Scientist: The target is the CRISPR-associated endonuclease Cas2 from Halomonas, with this sequence: MAVTGVNWLVCYDIRDSRRLRRVHRCCRHWGMPLQRSVFACALKAEDLGVMIEELRSLMDEGEDDVRLYPIEDLANAIIQGTTRLPLMVESLIRMQQQGIVDDDREPEG

The starting nanobody, numbered sequentially like the target, is: EVQLVESGGGLVQAGESLRLSCAASGSSVSEMYVGWYRQPPGKQREGVAAITALGRTFYAESVKGRFAISKANAKNTVYLQMNSLRPEDTAVYYCKVIIWGFLYWGQGTQVTVSS

Folding the sequences together gives this model.
């Protein structure tokens, strides 16, 4: 098993509350929340394609906006304000920075 | 902590069927993307089939119509039914799970299809 770095930001603006709930739940399955309506995903191209098609099935292309931005990683992100990264995302960033890629047994934590 | 146990591989003749299982523990398959991947001898690992947390299924063109992926939530297991097997389907098959942004791989199960 390898720990893959975060390489996509998924950002959305969904106009309907029901569609918003579904898109949010979808993103929660695929990635980690960074801030309101923004998720970080570590996905290779084949998995990304699956997520994009799933998101498209949940949105209304006439009203809604979903954007995916490639990024190198979050190691050099500058965070200001009262919002904090979720602990899971911070752990993933630390693992990337430390080069921890594989454990042939269960990782701690 | 998610753990995956793959099973169902083996040696079969061309035209026969096998069913691979990916049994998960530590979380519910209803919350998981589960993909099956294979690595043929001397080749790179390639995607075969996937089922998302919301139940949407995807297949590689080379297996469409022959393979079927499904979830059994009661058994917390994802299956890959492989019908009409061909020698070129020979590979080590792996399940991969994505849940809450974390990625987990199984150890792999060998499928060998003789002509």
């Amino acid at each position: 098993m390898a720990v893959t770095g975060v390489n996509w930001l998924v950002c959305y603006d969904i106009r309907d509350s029901r569609r918003l709930r579904r898109v949010h739940r979808c993103c929660r399955h695929w990635g980690m929340p960074l801030q309101r309506s923004v998720f970080a995903c570590a996905l290779k191209a084949e998995d990304l394609g699956v997520m994009i098609e799933e998101l498209r099935s949940l949105m209304d292309e006439g009203e809604d906006d979903v954007r995916l931005y490639p990024i190198e990683d979050l190691a050099n992100a500058i965070i200001q304000g009262t919002t904090r990264l979720p602990l899971m995302v911070e752990s993933l960033i630390r693992m990337q920075q430390q080069g921890i890629v594989d454990d042939d047994r269960e990782p701690e934590g | 902590e998610v753990q995956l146990v793959e099973s169902g591989g083996g040696l079969v003749q061309a035209g026969e069927s096998l069913r691979l299982s990916c049994a998960a523990s530590g979380s519910s398959v209803s919350e998981m993307y589960v993909g099956w991947y294979r690595q043929p001898p001397g080749k790179q690992r390639e995607g075969v089939a996937a089922i998302t947390a919301l139940g949407r299924t995807f297949y590689a063109e080379s297996v469409k119509g022959r393979f079927a992926i499904s979830k059994a939530n009661a058994k917390n297991t994802v299956y890959l039914q492989m019908n009409s097997l061909r020698p070129e389907d020979t590979a080590v098959y792996y399940c991969k799970v994505i849940i809450w942004g974390f990625l987990y791989w199984g150890q792999g199960t060998q499928v060998t299809v003789s002509s």

Colleague: Every structure and outcome here is computed rather than measured, so treat effects on binding as informed guesses.

Scientist: The first step combines Y33L, F58L and W100G. The binder's Y33 touches target W30, D47 and V50, hydrogen bonding to D47. Its F58 rests on target V50 and E53, and its W100 on target R28 and H29, with a backbone hydrogen bond to H29. What happens?

Colleague: The modelled interaction gets much weaker, with no reliable pose. Removing three aromatic side chains probably strips away too much packing, though their effects can't be separated. The starting sequence remains the working design.

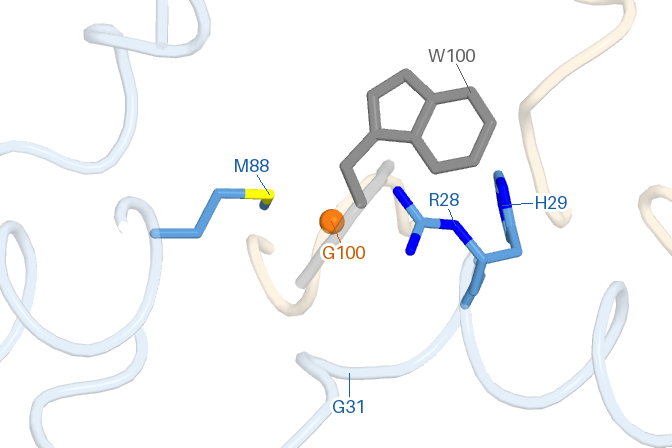
W100G near target R28, H29, G31 and M88, with the old side chain gray, the new residue orange and target residues blue. Each close-up shows one of several predicted models, with close polar atoms joined by dashes; a bond that most other predictions lack is treated as absent in the text.

Scientist: What about A53K? That CDR2 alanine lies against target H29.

Colleague: It is a far poorer predicted binder and is dropped. No convincing complex forms. A long, positive side chain may sit badly beside this arginine-rich target helix, but there are no contacts to confirm that.

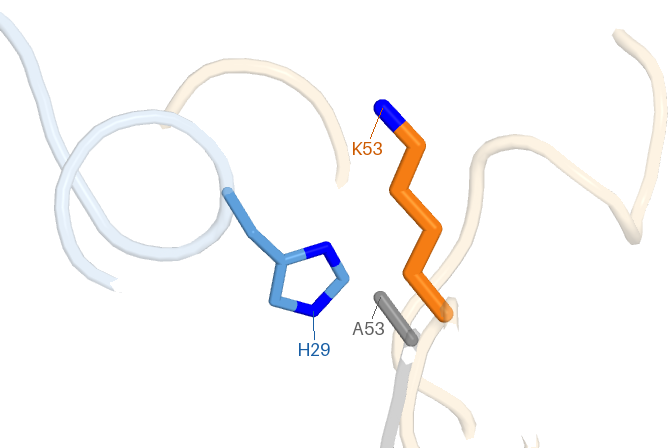
A53K beside target H29.

Scientist: Next come R56Y, I99Y and G101F. Binder R56 makes a salt bridge with target E53 and touches E54. In CDR3, I99 only grazes target H29, and G101 brushes the target from H29 to M32.

Colleague: The modelled interface improves, and this becomes the working design. The pose shifts, and binder F101 settles among target V6, M32, A42, M88 and L92. Binder Y56 lies on target E54 and L58, while Y99 finds no lasting contact. The binder also gains a salt bridge from R45 to target E46 and loses W100's backbone bond. Covering a hydrophobic patch with phenylalanine is a plausible reason for the gain, but the edits share the credit.

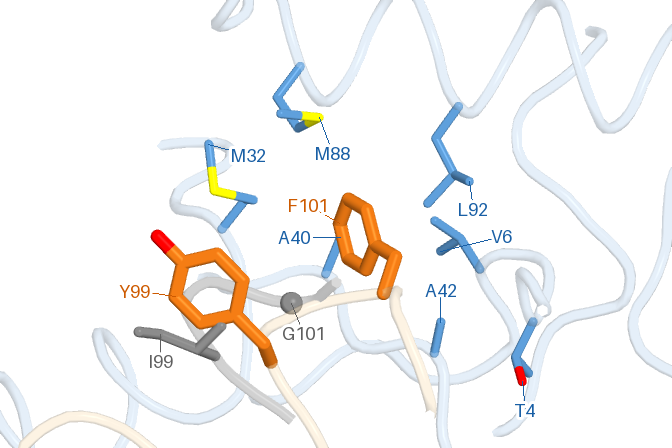
G101F and I99Y, with target V6, M32, A42, M88 and L92 among the residues drawn.

Scientist: And K96Q, I98V and L103N, all in CDR3? Binder K96 forms salt bridges with target E46 and D47, I98 touches target L43 and D47, and L103 has a backbone hydrogen bond to target A2.

Colleague: The set is predicted to be strongly deleterious and is discarded. The binder has no dependable placement. Neutral glutamine cannot offset the acidic pair as lysine does, which may matter, although the other edits could contribute.

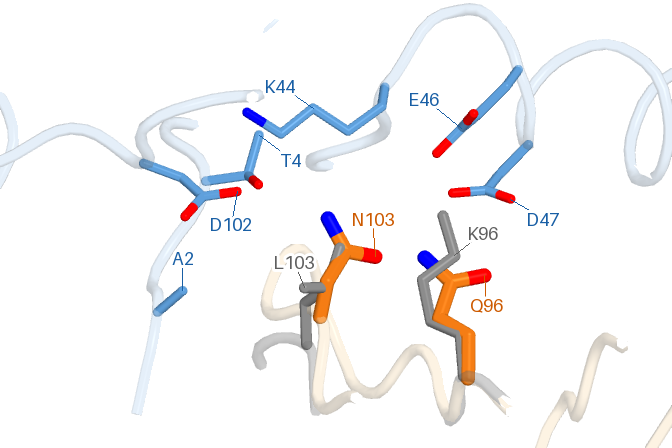
L103N and K96Q overlaid on the earlier pose, near target A2, E46 and D47.

Scientist: Now A53S, F58L and F101Y. Binder A53 touches target H29, F58 covers target V50, E53 and E54, and F101 occupies the hydrophobic patch around target M32.

Colleague: This variant is predicted to bind more weakly, so the working design stays. Binder S53 and Y101 make hydrogen bonds to target H29 and N7, respectively, but Y101 leaves target V6 and M88, and binder L58 reaches only target E53. The new bonds apparently don't repay the lost packing.

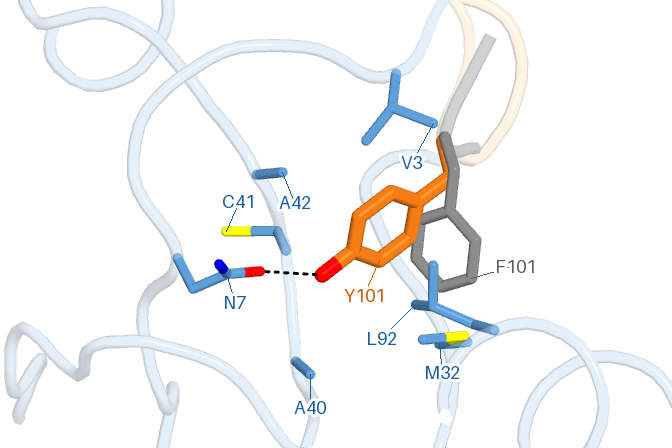
F101Y among target V3, N7, M32, A42 and L92.

Scientist: How about E31D in CDR1, where the glutamate hardly reaches target H29?

Colleague: It is predicted to be neutral and isn't kept. Aspartate just brushes the same histidine. Shortening a peripheral side chain while keeping its charge presumably changes little.

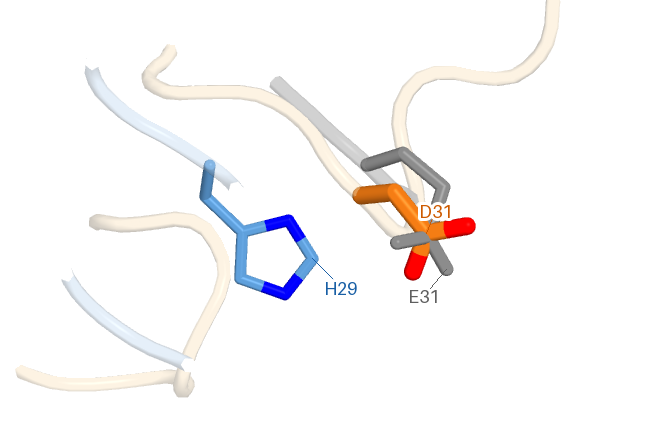
E31D near target H29.

Scientist: What does A53S do alone, in place of the alanine against target H29?

Colleague: The modelled interaction gets weaker, and alanine stays. Serine hydrogen bonds to target H29, but neighbouring binder L54 loses its contact with that histidine. The bond may come at the expense of the loop's fit.

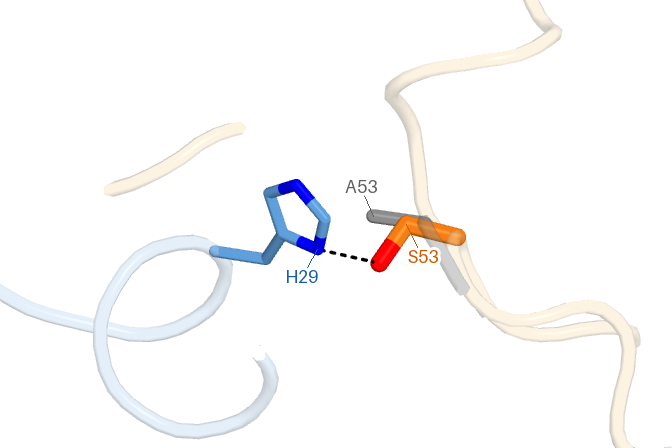
A53S next to target H29.

Scientist: Then A53R, L54T and Y56F together. Binder A53 touches target H29, L54 lies on target R25, C26 and H29, and Y56 on target E54 and L58.

Colleague: The modelled interface is about as good as before, and the edits aren't adopted. Binder R53 hydrogen bonds to the backbone of target H29. Binder T54 keeps H29, gives up R25 and C26, and bonds to target E54, while F56 lies along target E53, E54 and S57. Gains and losses may cancel. Since arginine fits in this combination, size and charge alone can't explain the A53K result.

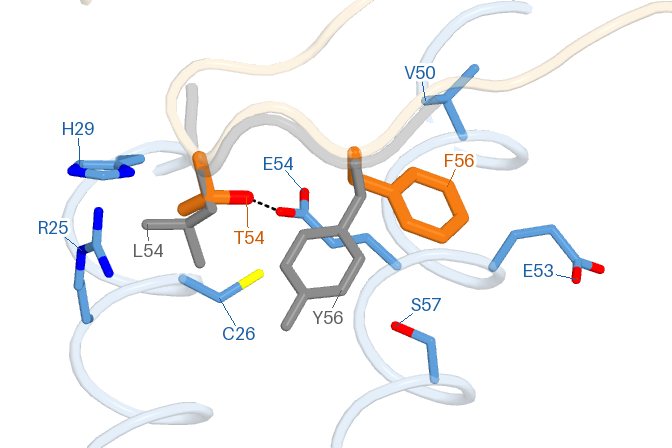
L54T and Y56F with target R25, C26, H29, E53, E54 and S57.

Scientist: What of Y33N, I98E and F101M? Binder Y33 touches target W30 and V50 and bonds to D47, I98 lies against target L43 and D47, and F101 fills the hydrophobic patch.

Colleague: Together they give a much poorer predicted binder, which is set aside. No pose is trustworthy. Two aromatic rings disappear and a negative charge arrives beside target D47; any of these could hurt.

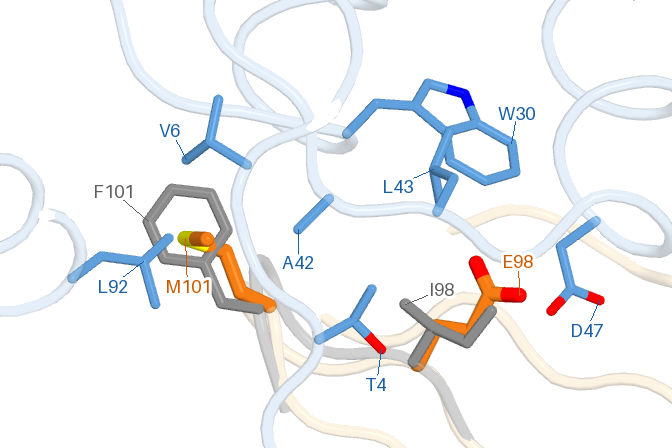
F101M and I98E superimposed on the earlier pose, near target V6, A42, L43, D47 and L92.

Scientist: The next step pairs A50P with L54A. Binder A50 touches target V50, and binder L54 rests on target R25, C26 and H29.

Colleague: The modelled interface deteriorates, so neither is kept. Proline still touches target V50, but binder A54 scarcely reaches the target, and binder F58 loses its packing on target V50, E53 and E54. The shorter side chain probably leaves a gap, and proline may distort the strand leading into CDR2.

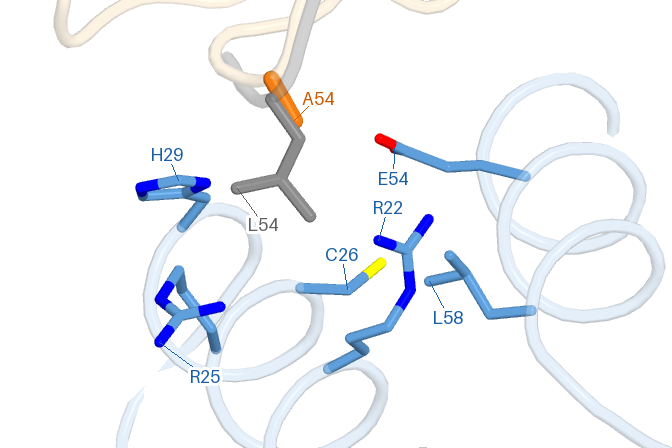
L54A facing target R25, C26, H29 and E54.

Scientist: And A53I with K96N? The alanine meets target H29, and the lysine pairs with target E46 and D47.

Colleague: Predicted binding is far weaker, and the working design is unchanged. Without a credible pose, I can only suggest that branched isoleucine crowds the histidine, or that losing the lysine's charge is costly. Both variants lacking binder K96 fare badly, but neither isolates it.

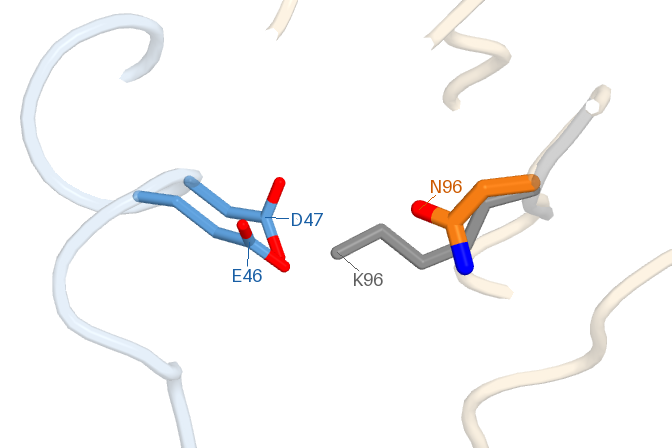
K96N placed on the earlier pose, beside target E46 and D47.

Scientist: What about F58Y? The binder's phenylalanine sits on target V50, E53 and E54.

Colleague: The modelled interaction gets much stronger, and Y58 joins the working design. The ring stays on target V50 and E53. Binder Y56 trades target L58 for E53 and S57, and binder W100 picks up target G31. A hydroxyl may suit this partly polar surface, but no new hydrogen bond appears here, so the contacts don't explain so large a gain.

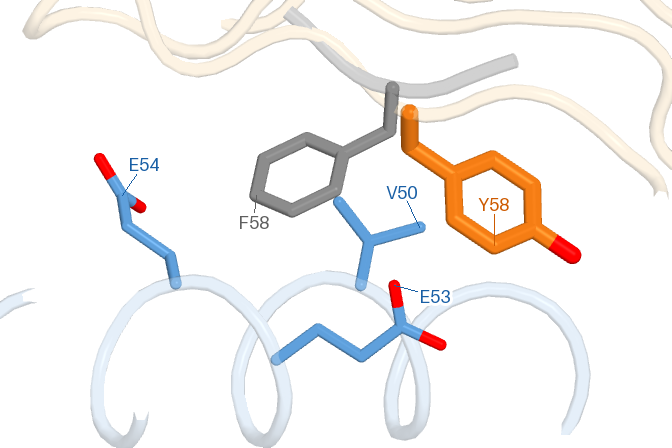
F58Y against target V50, E53 and E54.

Scientist: Now L54F with Y58F. Binder L54 touches target R25, C26 and H29, and Y58 touches target V50 and E53.

Colleague: The pair is predicted to be highly deleterious and is dropped. Binder F54 reaches target R22 and L58 but leaves H29, binder F58 keeps the tyrosine's partners, and binder R45 loses its salt bridge to target E46. Undoing the previous gain could account for much of this, so the ring at position 54 isn't necessarily at fault.

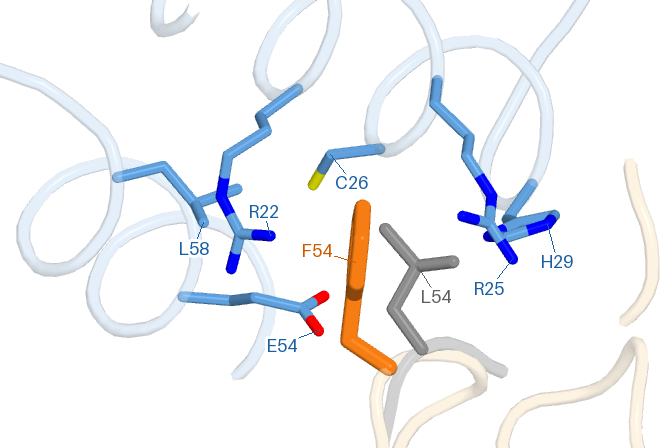
L54F among target R22, R25, C26, H29 and L58.

Scientist: What if the edit is Y58I, replacing the tyrosine on target V50 and E53?

Colleague: That is a poorer predicted binder, so tyrosine stays. Isoleucine touches the same residues, but binder Y33 loses its hydrogen bond to target D47. Perhaps tyrosine helps seat the surrounding interface in a way that a purely hydrophobic side chain doesn't.

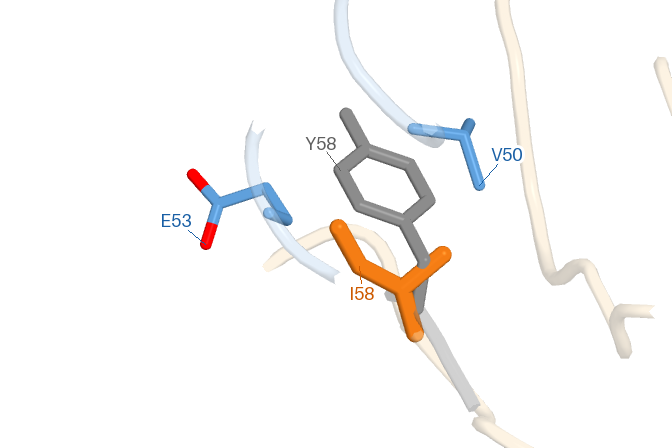
Y58I beside target V50 and E53.

Scientist: And Y58I together with E31D? Binder E31 now rests on target H29, with Y58 still on target V50 and E53.

Colleague: The modelled interface again deteriorates, and both are left behind. Binder D31 only grazes the histidine, while I58 keeps the tyrosine's partners. Binder Y33 loses its bond to target D47, and binder Y37 and R45 lose target E46. Y58I is the likelier cause, given its effect alone.

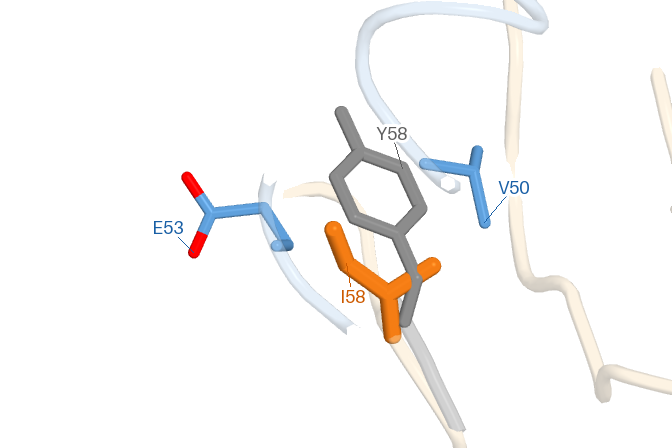
Y58I with target V50 and E53.

Scientist: How does E31D fare alone in this working design, with the glutamate against target H29?

Colleague: The modelled interaction is essentially unchanged, and glutamate stays. Aspartate loosens the histidine contact, which suggests that this contact contributes little.

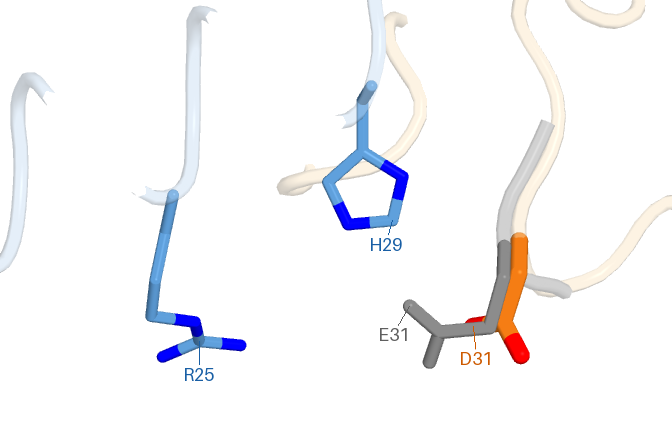
E31D near target R25 and H29.

Scientist: Next is L54G, at the leucine lying on target R25, C26 and H29.

Colleague: It is predicted to bind far more weakly and isn't retained. The complex has no well-defined arrangement. Glycine removes the packing against that helix and may also make CDR2 too flexible.

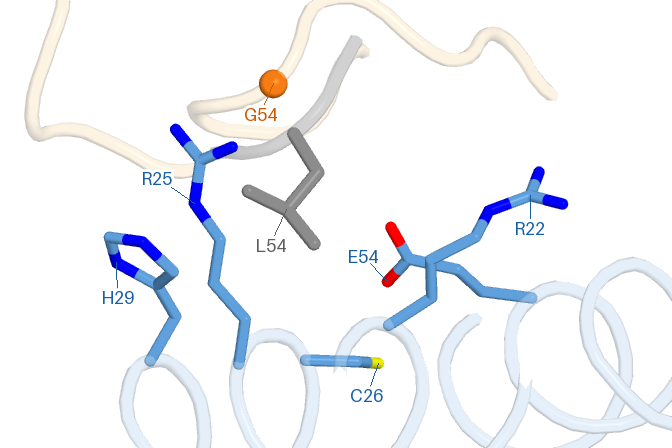
L54G overlaid on the earlier pose, facing target R25, C26 and H29.

Scientist: What about A53G with W100K? Binder A53 touches target H29, and W100 now lies on target G31, M32 and M88.

Colleague: The pair is predicted to be beneficial and enters the working design. Binder G53 hardly touches the target. Binder K100 keeps target G31 and M32 and hydrogen bonds to the backbones of target R28 and H29, despite R28's nearby positive charge. Binder L54, I98 and Y99 gain contacts with target L58, W30 and H29, respectively, though binder Y33 loses its bond to target D47. Slimmer residues may let both loops settle closer, but neither edit can be credited alone.

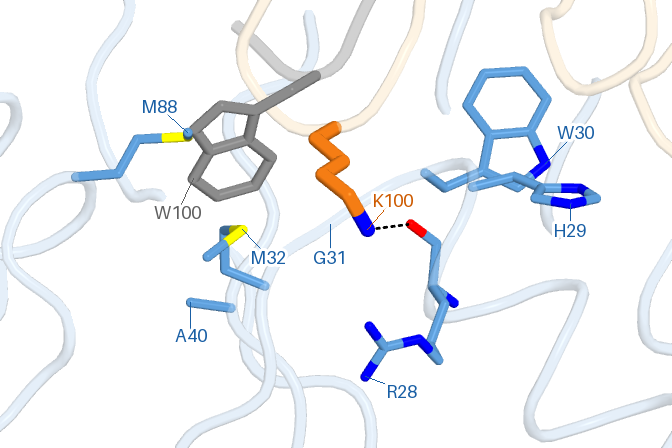
W100K with target R28, H29, G31, M32 and M88.

Scientist: And Y33E with Y56V? Binder Y33 lies on target W30 and V50, while Y56 hydrogen bonds to target R22 and touches E54 and L58.

Colleague: The modelled interaction gets far weaker, so both tyrosines stay. No reliable pose emerges. Glutamate puts a charge on a hydrophobic surface near target D47, and valine lacks tyrosine's reach and hydroxyl, so either could be responsible.

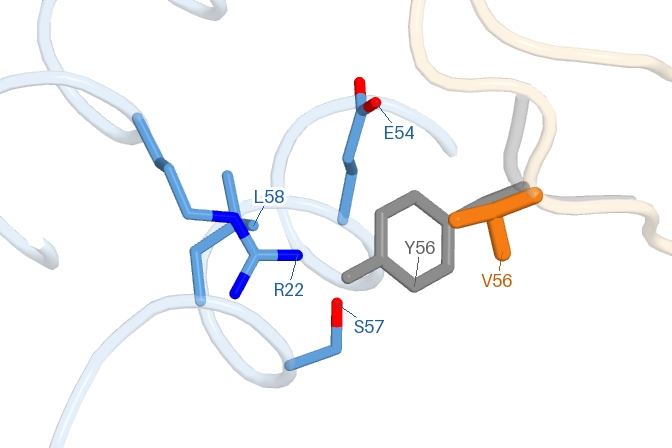
Y56V superimposed on the earlier pose, near target R22, E54, S57 and L58.

Scientist: Which design comes out best overall?

Colleague: The one carrying A53G, R56Y, F58Y, I99Y, W100K and G101F. It is a far better predicted binder than the start, with a confidently modelled interface: EVQLVESGGGLVQAGESLRLSCAASGSSVSEMYVGWYRQPPGKQREGVAAITGLGYTYYAESVKGRFAISKANAKNTVYLQMNSLRPEDTAVYYCKVIYKFFLYWGQGTQVTVSS

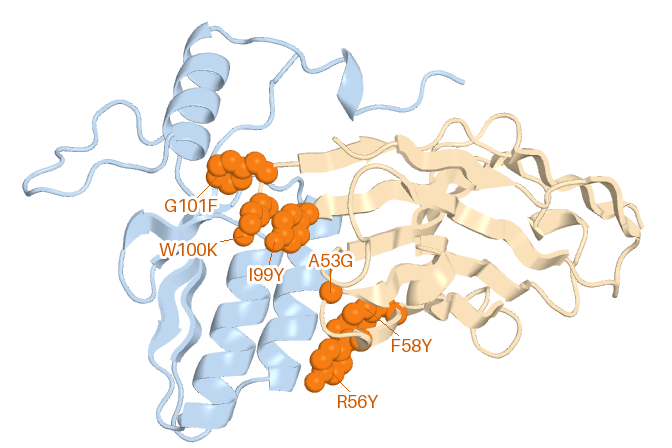
The whole final complex, with the target pale blue, the binder pale orange and side chains that differ from the start as orange spheres.

Scientist: So what does this target want from a binder?

Colleague: The predictions favor tyrosine at binder position 58, the clearest single gain. In the final complex it covers target V50 and E53 and hydrogen bonds to the backbone of E54. They also favor a substantial side chain such as leucine at binder position 54, against target R25, C26 and H29.

Other preferences rest on combined edits. Binder F101 fills the hydrophobic patch around target V6, M32, M88 and L92, binder Y33 and I98 cover target W30, and an aromatic residue at 56 lies along target E54. Binder K96 and R45 supply positive charge for the target's acidic E46 and D47 region. Glycine at 53 with lysine at 100 suits the surface around target H29, while position 31 accepts either acidic residue.

The predictions argue against glycine at binder position 54, lysine or serine at 53, and replacing Y58. They also caution against neutralizing K96 or removing several aromatic side chains together, and an added hydrogen bond is no guarantee of tighter predicted binding when packing is lost with it.